# Reading a nanobody interface on an oligoribonuclease

We start with a nanobody of 118 residues that has no settled position on its target, the 3'-to-5' oligoribonuclease A of Lactobacillales. Every structure and every change in binding described here is a computational prediction, not an experimental observation.

The target sequence: MSVQANILEEIKAYETIMIHRHQRPDPDAIGSQVGLAELLRASFPEKKVYQVGGATGDLGYLAQMQEVDDATYQGALVIVTDTANAPRISDERFAMGDKLIKIDHHPNEEPYGDLMWVQAAASSCSEIIAEFWQLFPEELHMTKEAARLLYAGIVGDTGRFCTRPLLLTP

The starting nanobody: QVQLVESGGGLVQAGGSLRLSCAASRSKIIIRRMGWYRQAPGKQRELVADIKLGGRTNYADSVKGRFTIARDNAKNTAYLQMNSLKPEDTAVYYCNAQDYRPGREGLWGQGTQVTVSS

Here is the predicted structure of the unmutated complex.
């Protein structure tokens, strides 16, 4: 079974999913984190999916983080996107869940997690999340909001004036 | 780097109690899981109990209801309360601590002898 299929099986097995990203996020950090959260909410409406992290700086227009209690991590799956090493993860509670998954595009020189999906050839983690959807089209449901977030991460929308959104289309 | 300091073992009569302690000192690395394994002479090492940072516990069937594991996250210390001890609980008890890194045996303590006399 591929690592991507194993990740999907873990997602299906957990009712609560916590998605983390690095400190001082860039558009890819937010795009991959919240794009994945939106994808999972649409695909598994019974699950409780949370996007957790510190201040977003100028990127609040893309998404907002959620406040969660420490107790919410009991029995939860934790997924960290776009973060090369554990010290850079913006909320230390990433370690409190049942299982930890790393999804990243940086060289995997400082590995963490029980499962790791690292594609160093990818230019962004957001395109890795888009690939996740493309691999499992019967299980995962893309929405306009997830596509907007993933697109922002793929193009690195730091200027907010990008006028040609390339939506994730075949 | 991280070192495990174990204490609390010894000799006790059947029906008695012991409390094991394991501290993961001198590290700022977050310890995701702490627990105890035990090994009796001529037997394989077996899991006794573990506890994750979020508080979720797991117990071997043979100790369920008699042993309780807890941790103090601020001190990176786990405690195993062993009640209603039986001679078959006699073993060397090894603390194990795992951080967030993959492919890990984690860190092992030196072992603490627990002997339960009948």
């Amino acid at each position: 079974m591929s690592v991507q299929a194993n990740i999907l099986e873990e997602i299906k097995a957990y009712e609560t999913i916590m998605i983390h990203r690095h400190q001082r996020p860039d558009p890819d950090a937010i795009g991959s984190q919240v794009g994945l959260a939106e994808l999972l909410r649409a695909s598994f409406p019974e699950k409780k999916v949370y996007q957790v992290g510190g201040a977003t700086g100028d990127l609040g227009y893309l998404a907002q983080m959620q406040e969660v209690d420490d107790a919410t991590y009991q029995g939860a799956l934790v997924i960290v996107t776009d973060t090369a090493n554990a010290p850079r993860i913006s909320d230390e509670r990433f370690a409190m869940g049942d299982k930890l998954i790393k999804i990243d595009h940086h060289p995997n020189e400082e590995p963490y997690g029980d499962l790791m999906w690292v594609q160093a050839a990818a230019s962004s983690c957001s395109e890795i999340i888009a690939e996740f959807w493309q691999l499992f089209p019967e299980e995962l449901h893309m929405t306009k909001e997830a596509a907007r977030l993933l697109y922002a991460g793929i193009v690195g929308d730091t200027g907010r004036f990008c006028t040609r959104p390339l939506l994730l289309t075949p | 780097q991280v070192q495990l300091v174990e204490s609390g073992g010894g000799l006790v009569q059947a029906g008695g109690s012991l409390r094991l302690s394991c501290a993961a000192s001198r590290s700022k690395i977050i310890i995701r899981r702490m627990g105890w394994y035990r090994q009796a002479p001529g037997k394989q090492r077996e899991l006794v109990a573990d506890i994750k940072l979020g508080g979720r516990t797991n117990y071997a069937d043979s100790v369920k209801g008699r042993f309780t594991i807890a941790r103090d996250n601020a001190k990176n210390t786990a405690y195993l309360q062993m009640n209603s001890l039986k001679p078959e609980d006699t073993a060397v008890y090894y603390c194990n601590a795992q951080d967030y890194r993959p492919g890990r045996e984690g860190l092992w303590g030196q072992g603490t002898q627990v002997t339960v006399s009948s």

Residues are numbered sequentially along each chain, without an antibody numbering scheme. Substitutions are always in the binder, within its loops CDR1, CDR2 and CDR3. Each round alters the best design so far, the parent, and is judged against it.

## CDR1 and CDR2

Would a variant with methionine in place of Arg32 in CDR1, and glycine in place of Arg56 in CDR2, bind the target better or worse than the parent? With the parent's position uncertain, neither arginine has contacts we can name.

Worse, by prediction, so the parent stays. The variant cannot be placed reliably either, and with two positive charges removed together, we cannot yet say which substitution matters.

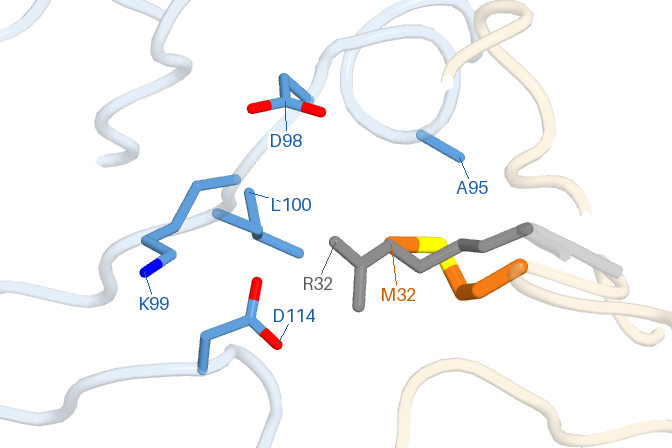
Methionine in place of Arg32, with the old side chain gray, the new one orange, and target residues including Ala95, Leu100 and Asp114 blue. These views use one predicted model apiece and draw its polar contacts as dashes; the discussion ignores those that don't recur across predictions.

What happens when the binder carries valine in place of Ile30 in CDR1 and isoleucine in place of Leu53 in CDR2? Again, the old contacts are unknown.

Predicted binding deteriorates, and we drop the pair. Both substitutions preserve hydrophobic character while altering size or branching, but there is no dependable structure to explain the loss.

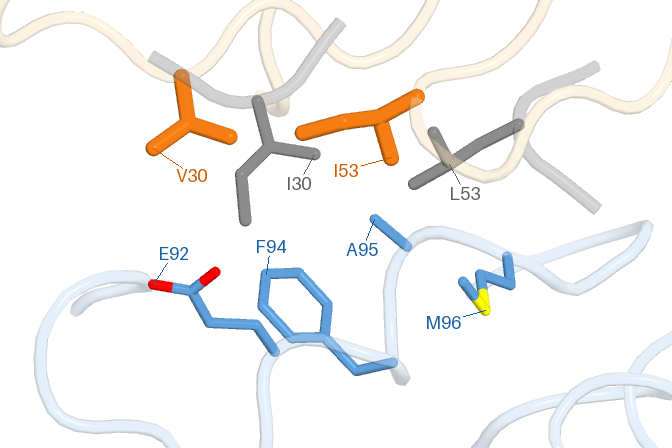
Valine in place of Ile30 and isoleucine in place of Leu53, with target Glu92, Phe94, Ala95 and Met96.

What is the effect, of serine in place of Arg32, whose partners are still undefined?

Negative, in the prediction, and the parent stands. The binder remains unplaced, but this single substitution suggests that arginine's length or charge supplies something a short, neutral side chain lacks.

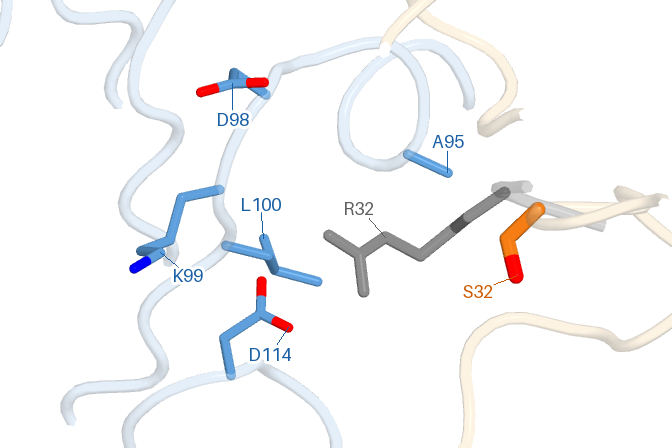
Serine in place of Arg32, with target Ala95, Leu100 and Asp114.

Does glycine in place of Arg56, another residue without known partners, compromise binding on its own?

It doesn't; predicted binding strengthens, and this becomes the parent. The nanobody now takes a definite position, with Gly56 just grazing target Gln74. Since glycine adds so little contact, the gain probably comes from removing an awkward bulk or charge. It also points to methionine at 32 as the liability in the first round.

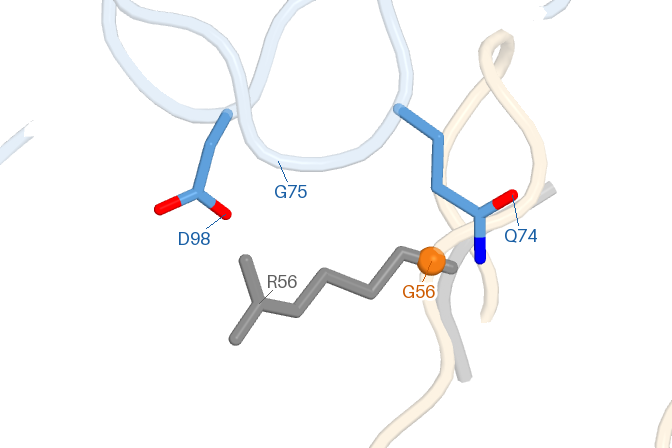
Glycine in place of Arg56, with target Gln74, Gly75 and Asp98.

## The target surface from Asp98 to Met116

Keep, cut or indifferent: aspartate in place of Lys52? This CDR2 lysine lies against Asp98, in a target loop, and forms a salt bridge with it.

Cut; predicted binding worsens sharply. The binder loses its defined position, plausibly because a negative side chain now faces a negative partner.

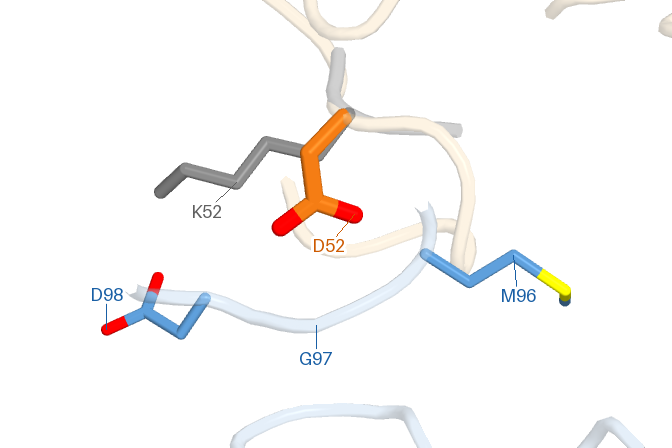
Aspartate in place of Lys52, overlaid on the parent's pose, with target Met96, Gly97 and Asp98.

Is asparagine in place of Arg32, with serine in place of Tyr100, harmful or helpful? Arg32 rests on target Ala95 and Leu100 and makes a salt bridge to Asp114. Tyr100, in CDR3, meets the target's helical residues Ala86 and Phe94, while its backbone hydrogen-bonds to that of target Gly113.

Very harmful, the prediction says, and neither is kept. No reliable arrangement remains. Shorter side chains could forfeit both the salt bridge and the aromatic packing, but we cannot divide the blame.

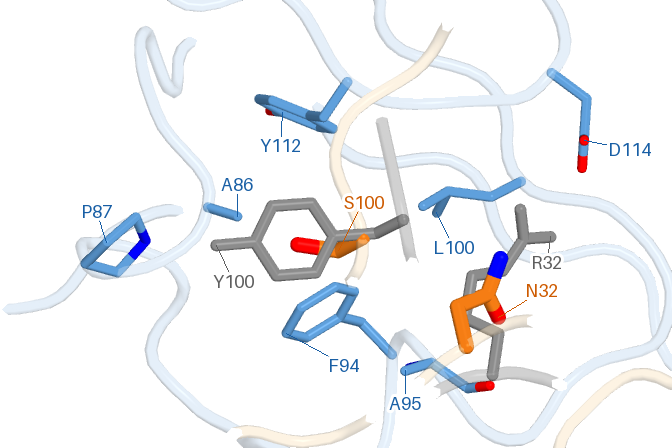
Serine in place of Tyr100 and asparagine in place of Arg32, with target Ala86, Phe94, Ala95, Leu100 and Asp114.

Would the variant with tyrosine in place of Pro102 bind better or worse than the parent? This CDR3 proline nestles against target Pro111, Tyr112 and Met116.

Far worse, as modelled, so proline stays. The variant has no clear seat on the target. Proline is compact and restricts the backbone, so a large aromatic replacement may crowd the site, loosen the loop, or both.

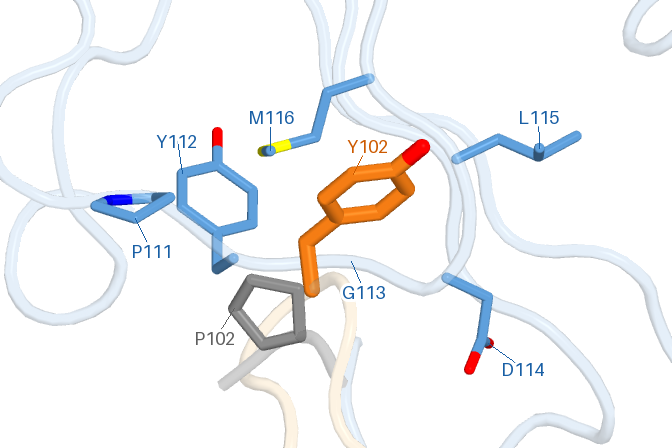
Tyrosine in place of Pro102, with the target stretch from Pro111 to Met116.

What happens with threonine in place of Lys52, the residue that leans on target Asp98 and pairs with its charge?

Predicted binding improves greatly, and we have a new parent. Thr52 only brushes target Met96, Gly97 and Asp98. But the binder's Arg33, in CDR1, now forms a salt bridge with Asp98 and a hydrogen bond to its backbone. A small, neutral residue apparently makes room for a better partner without repelling the target, as aspartate may have done. An existing salt bridge need not be the best one available.

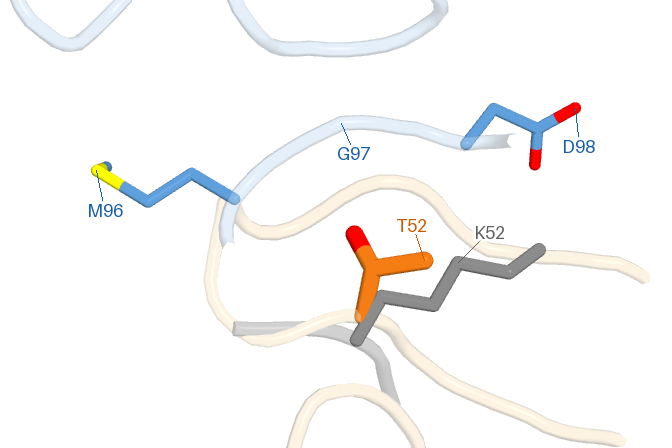
Threonine in place of Lys52, with target Met96, Gly97 and Asp98.

What is the effect of serine in place of Gly56, which lightly touches target Gln74?

Neutral, by prediction, so glycine remains. Serine hydrogen-bonds to target Asp98 and to the backbone of target Gly75, but the binder's Arg33 loses its salt bridge to Asp98. The gains and the loss may simply cancel.

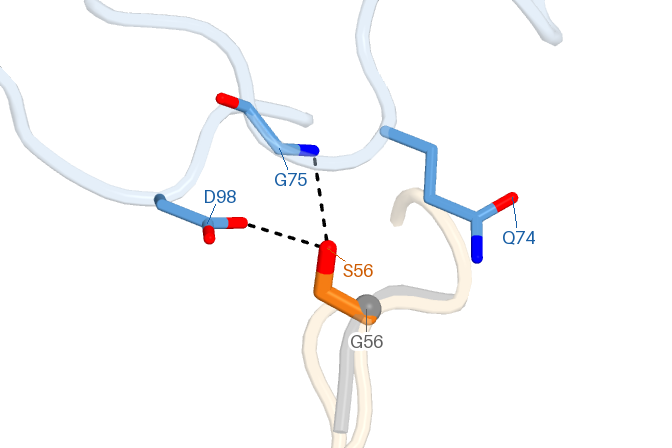
Serine in place of Gly56, with target Gln74, Gly75 and Asp98.

Does arginine in place of Thr52, with tryptophan in place of Tyr100, compromise binding? Thr52 skims the target from Met96 to Asp98, while Tyr100 contacts target Ala86 and Phe94 and bonds to the Gly113 backbone.

Yes, predicted binding is badly compromised, and the parent stays. The binder's placement becomes uncertain. Arginine might compete with the binder's Arg33, and tryptophan might overfill tyrosine's space, but this round cannot separate those possibilities.

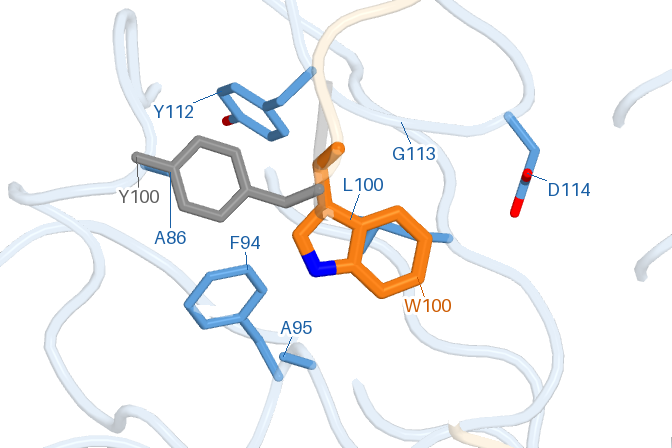
Tryptophan in place of Tyr100, with target Ala86, Phe94, Tyr112 and Gly113.

What is your call on histidine in place of Arg33, with tyrosine in place of Thr52? Arg33 holds target Asp98 by both side chain and backbone, while Thr52 makes only glancing contact nearby.

Cut; computed binding falls steeply, and the complex is no longer well defined. Histidine is shorter than arginine and mostly uncharged, while tyrosine returns bulk to position 52. Either could undo the hold on Asp98.

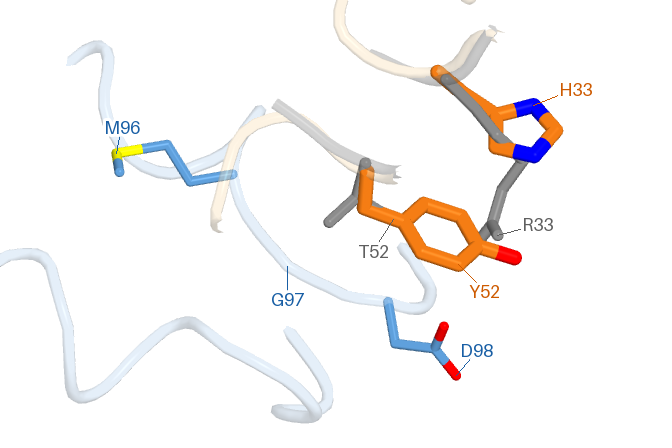
Tyrosine in place of Thr52 and histidine in place of Arg33, overlaid on the parent's pose, with target Met96, Gly97 and Asp98.

Harmful or helpful: alanine in place of Gly55, with tyrosine in place of Pro102? Gly55, in CDR2, just reaches target Gln74, and Pro102 sits against target Pro111, Tyr112 and Met116.

Severely harmful, according to the prediction, and the pair is discarded. The binder again lacks a settled position. Tyrosine at 102 causes a large predicted loss by itself, so we learn little about the alanine.

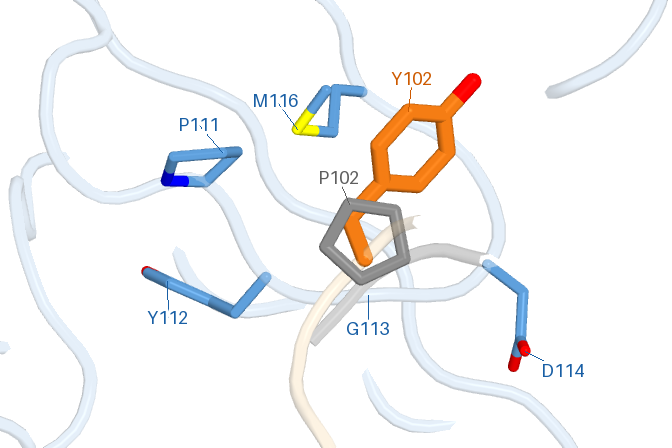
Tyrosine in place of Pro102, with target Pro111, Tyr112 and Met116.

## Around target Ala95, Met96 and Gln74

Would the variant with leucine in place of Arg32 bind the target better or worse than the parent? The arginine lies along target Ala95 and Leu100 and pairs with Asp114.

Far worse, by prediction, so arginine stays. No trustworthy placement emerges. Leucine could offer nonpolar packing but cannot form a salt bridge, which suggests, alongside methionine and serine, that this position needs arginine's charge and reach.

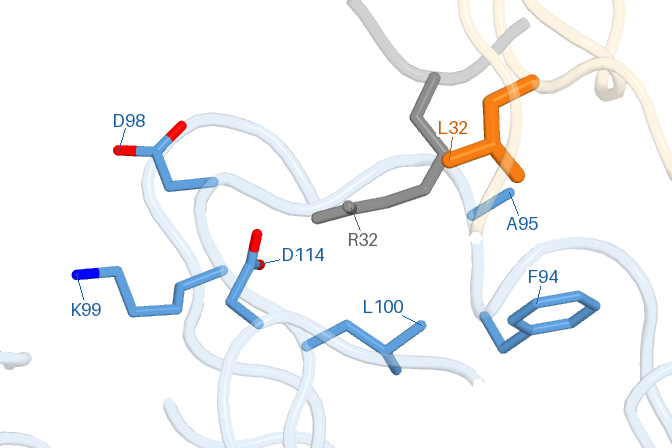
Leucine in place of Arg32, with target Ala95, Leu100 and Asp114.

What happens to binding with arginine in place of Leu53, which rests on the target's helical Ala95 and Met96?

It is predicted to improve, and the substitution is carried forward. Arg53 covers the same residues, presumably using the hydrocarbon part of its side chain. No new salt bridge or hydrogen bond appears, so the contacts leave the gain unexplained.

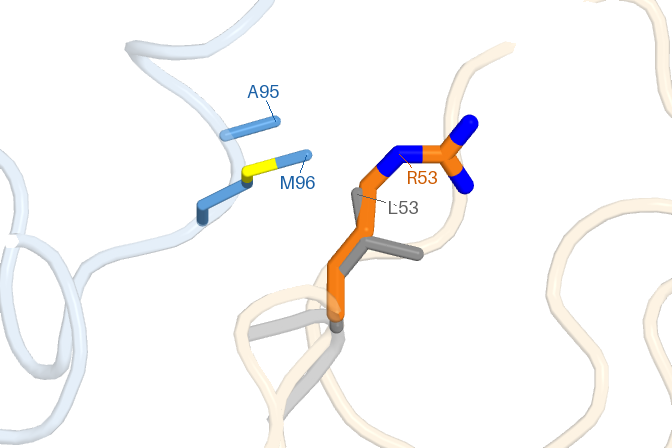
Arginine in place of Leu53, with target Ala95 and Met96.

What is the effect of aspartate in place of Lys28, with histidine in place of Gly55? Lys28, in CDR1, has no lasting contact with the target, and Gly55 only grazes target Gln74.

Positive, as computed, and both enter the parent. Asp28 has no steady partner either, His55 still only grazes Gln74, and the binder's Ile30 loses its packing against target Ala95. These contacts do not account for the improvement, and neither substitution can claim it alone.

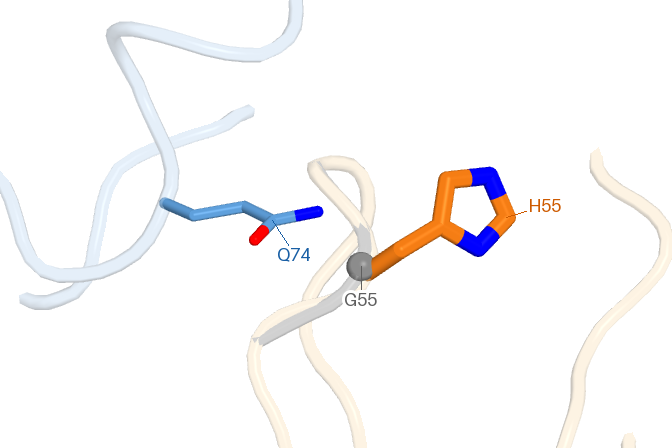
Histidine in place of Gly55, with target Gln74.

## CDR3 and the target loop around Tyr112

Does lysine in place of Pro102 compromise binding? Recall the proline's partners, target Pro111, Tyr112 and Met116.

Yes, predicted binding suffers heavily, and proline is retained. Yet lysine keeps those partners and adds a hydrogen bond to the backbone of target Asp114. The contacts alone cannot explain the loss. As with tyrosine, the missing ingredient may be proline's compact, rigid ring.

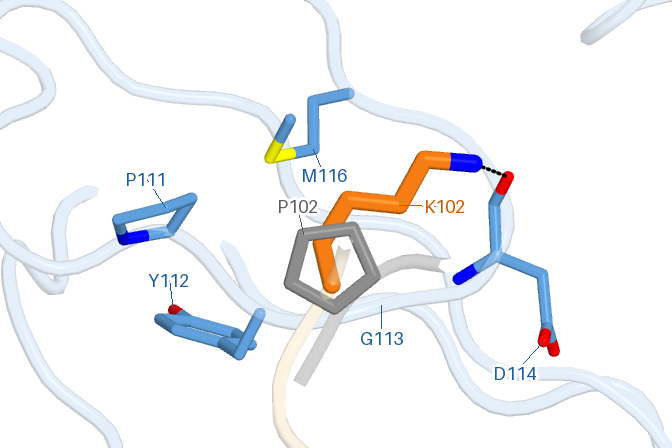
Lysine in place of Pro102, with target Pro111, Tyr112, Asp114 and Met116.

Keep, cut or indifferent: aspartate in place of Arg32, with methionine in place of Pro102? Arg32 spans target Ala95 and Leu100 and bridges to Asp114, while Pro102 meets target Pro111, Tyr112 and Met116.

Cut; modelled binding is far weaker, with no dependable position for the binder. Aspartate may repel Asp114, and flexible methionine cannot restrain a loop as proline does, though their separate costs are unknown.

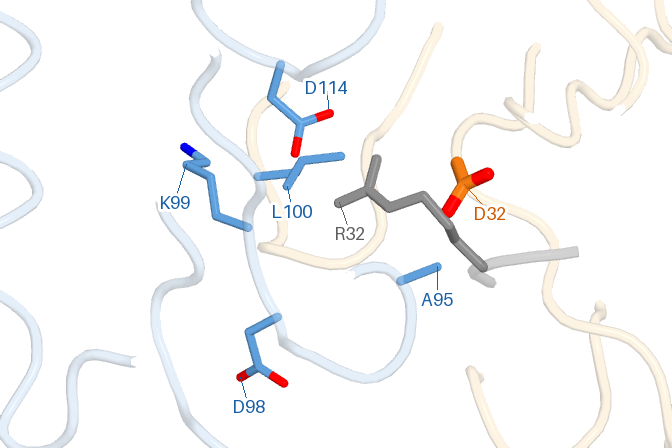
Aspartate in place of Arg32, with target Ala95, Leu100 and Asp114.

Is arginine in place of Tyr100 harmful or helpful? In this parent, the tyrosine fits against target Ala86, Phe94 and Tyr112 and shares a backbone hydrogen bond with target Gly113.

Very harmful, by prediction, so the parent stands. The variant cannot be placed with any certainty. Arginine could in principle make the same backbone bond, so the likelier problem is trading an aromatic ring for a flexible, charged chain in largely nonpolar surroundings.

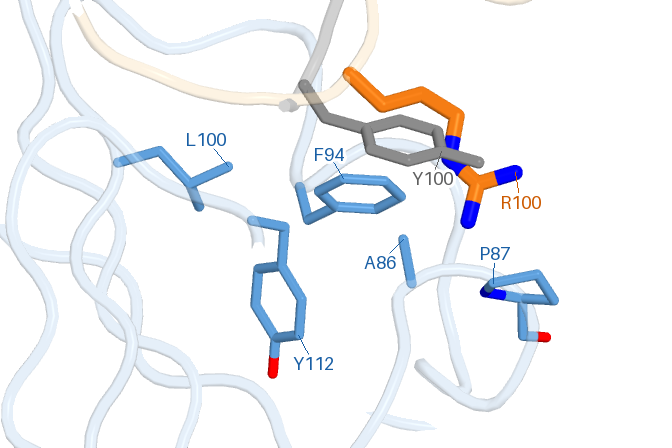
Arginine in place of Tyr100, overlaid on the parent's pose, with target Ala86, Phe94 and Tyr112.

## The whole interface

The best design overall: QVQLVESGGGLVQAGGSLRLSCAASRSDIIIRRMGWYRQAPGKQRELVADITRGHGTNYADSVKGRFTIARDNAKNTAYLQMNSLKPEDTAVYYCNAQDYRPGREGLWGQGTQVTVSS

It carries aspartate in place of Lys28, threonine in place of Lys52, arginine in place of Leu53, histidine in place of Gly55 and glycine in place of Arg56. Its modelled interface is well defined, and it is predicted to bind far better than the starting nanobody.

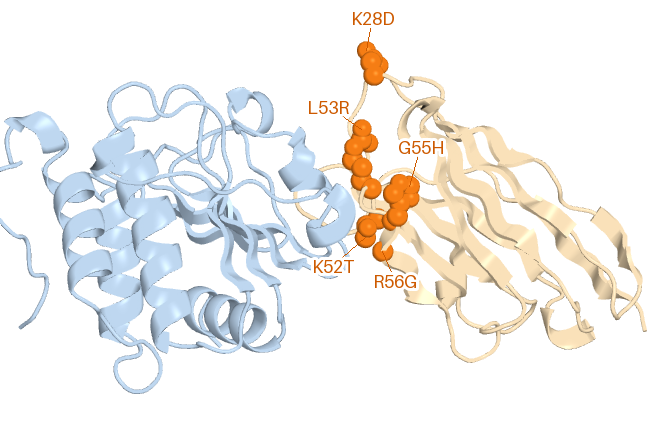
The whole final complex, with the target pale blue, the binder pale orange, and side chains that differ from the start as orange spheres.

So what does this target want from a binder? In CDR1, the predictions favor long, positive side chains facing the target's aspartates: Arg32 for Asp114 and Arg33 for Asp98. In CDR3, they favor aromatic Tyr100 against target Ala86, Phe94 and Tyr112, and rigid Pro102 against target Pro111, Tyr112 and Met116. Every variant that replaces one of these binder residues fares worse, although Arg33 is never changed alone.

In CDR2, they favor a small, neutral residue at 52, apparently leaving target Asp98 to Arg33, and glycine or serine at 56. Arg53 covers target Ala95 and Met96, while the backbone of the binder's unchanged Gly54 hydrogen-bonds to target Gln74 and Met96. The binder's Asp28 and His55 are supported only as a pair.

The predictions argue against negative charge or bulk at 52, arginine at 56, removing the positive charge at 32, and giving up the tyrosine or proline in CDR3, even for an extra hydrogen bond.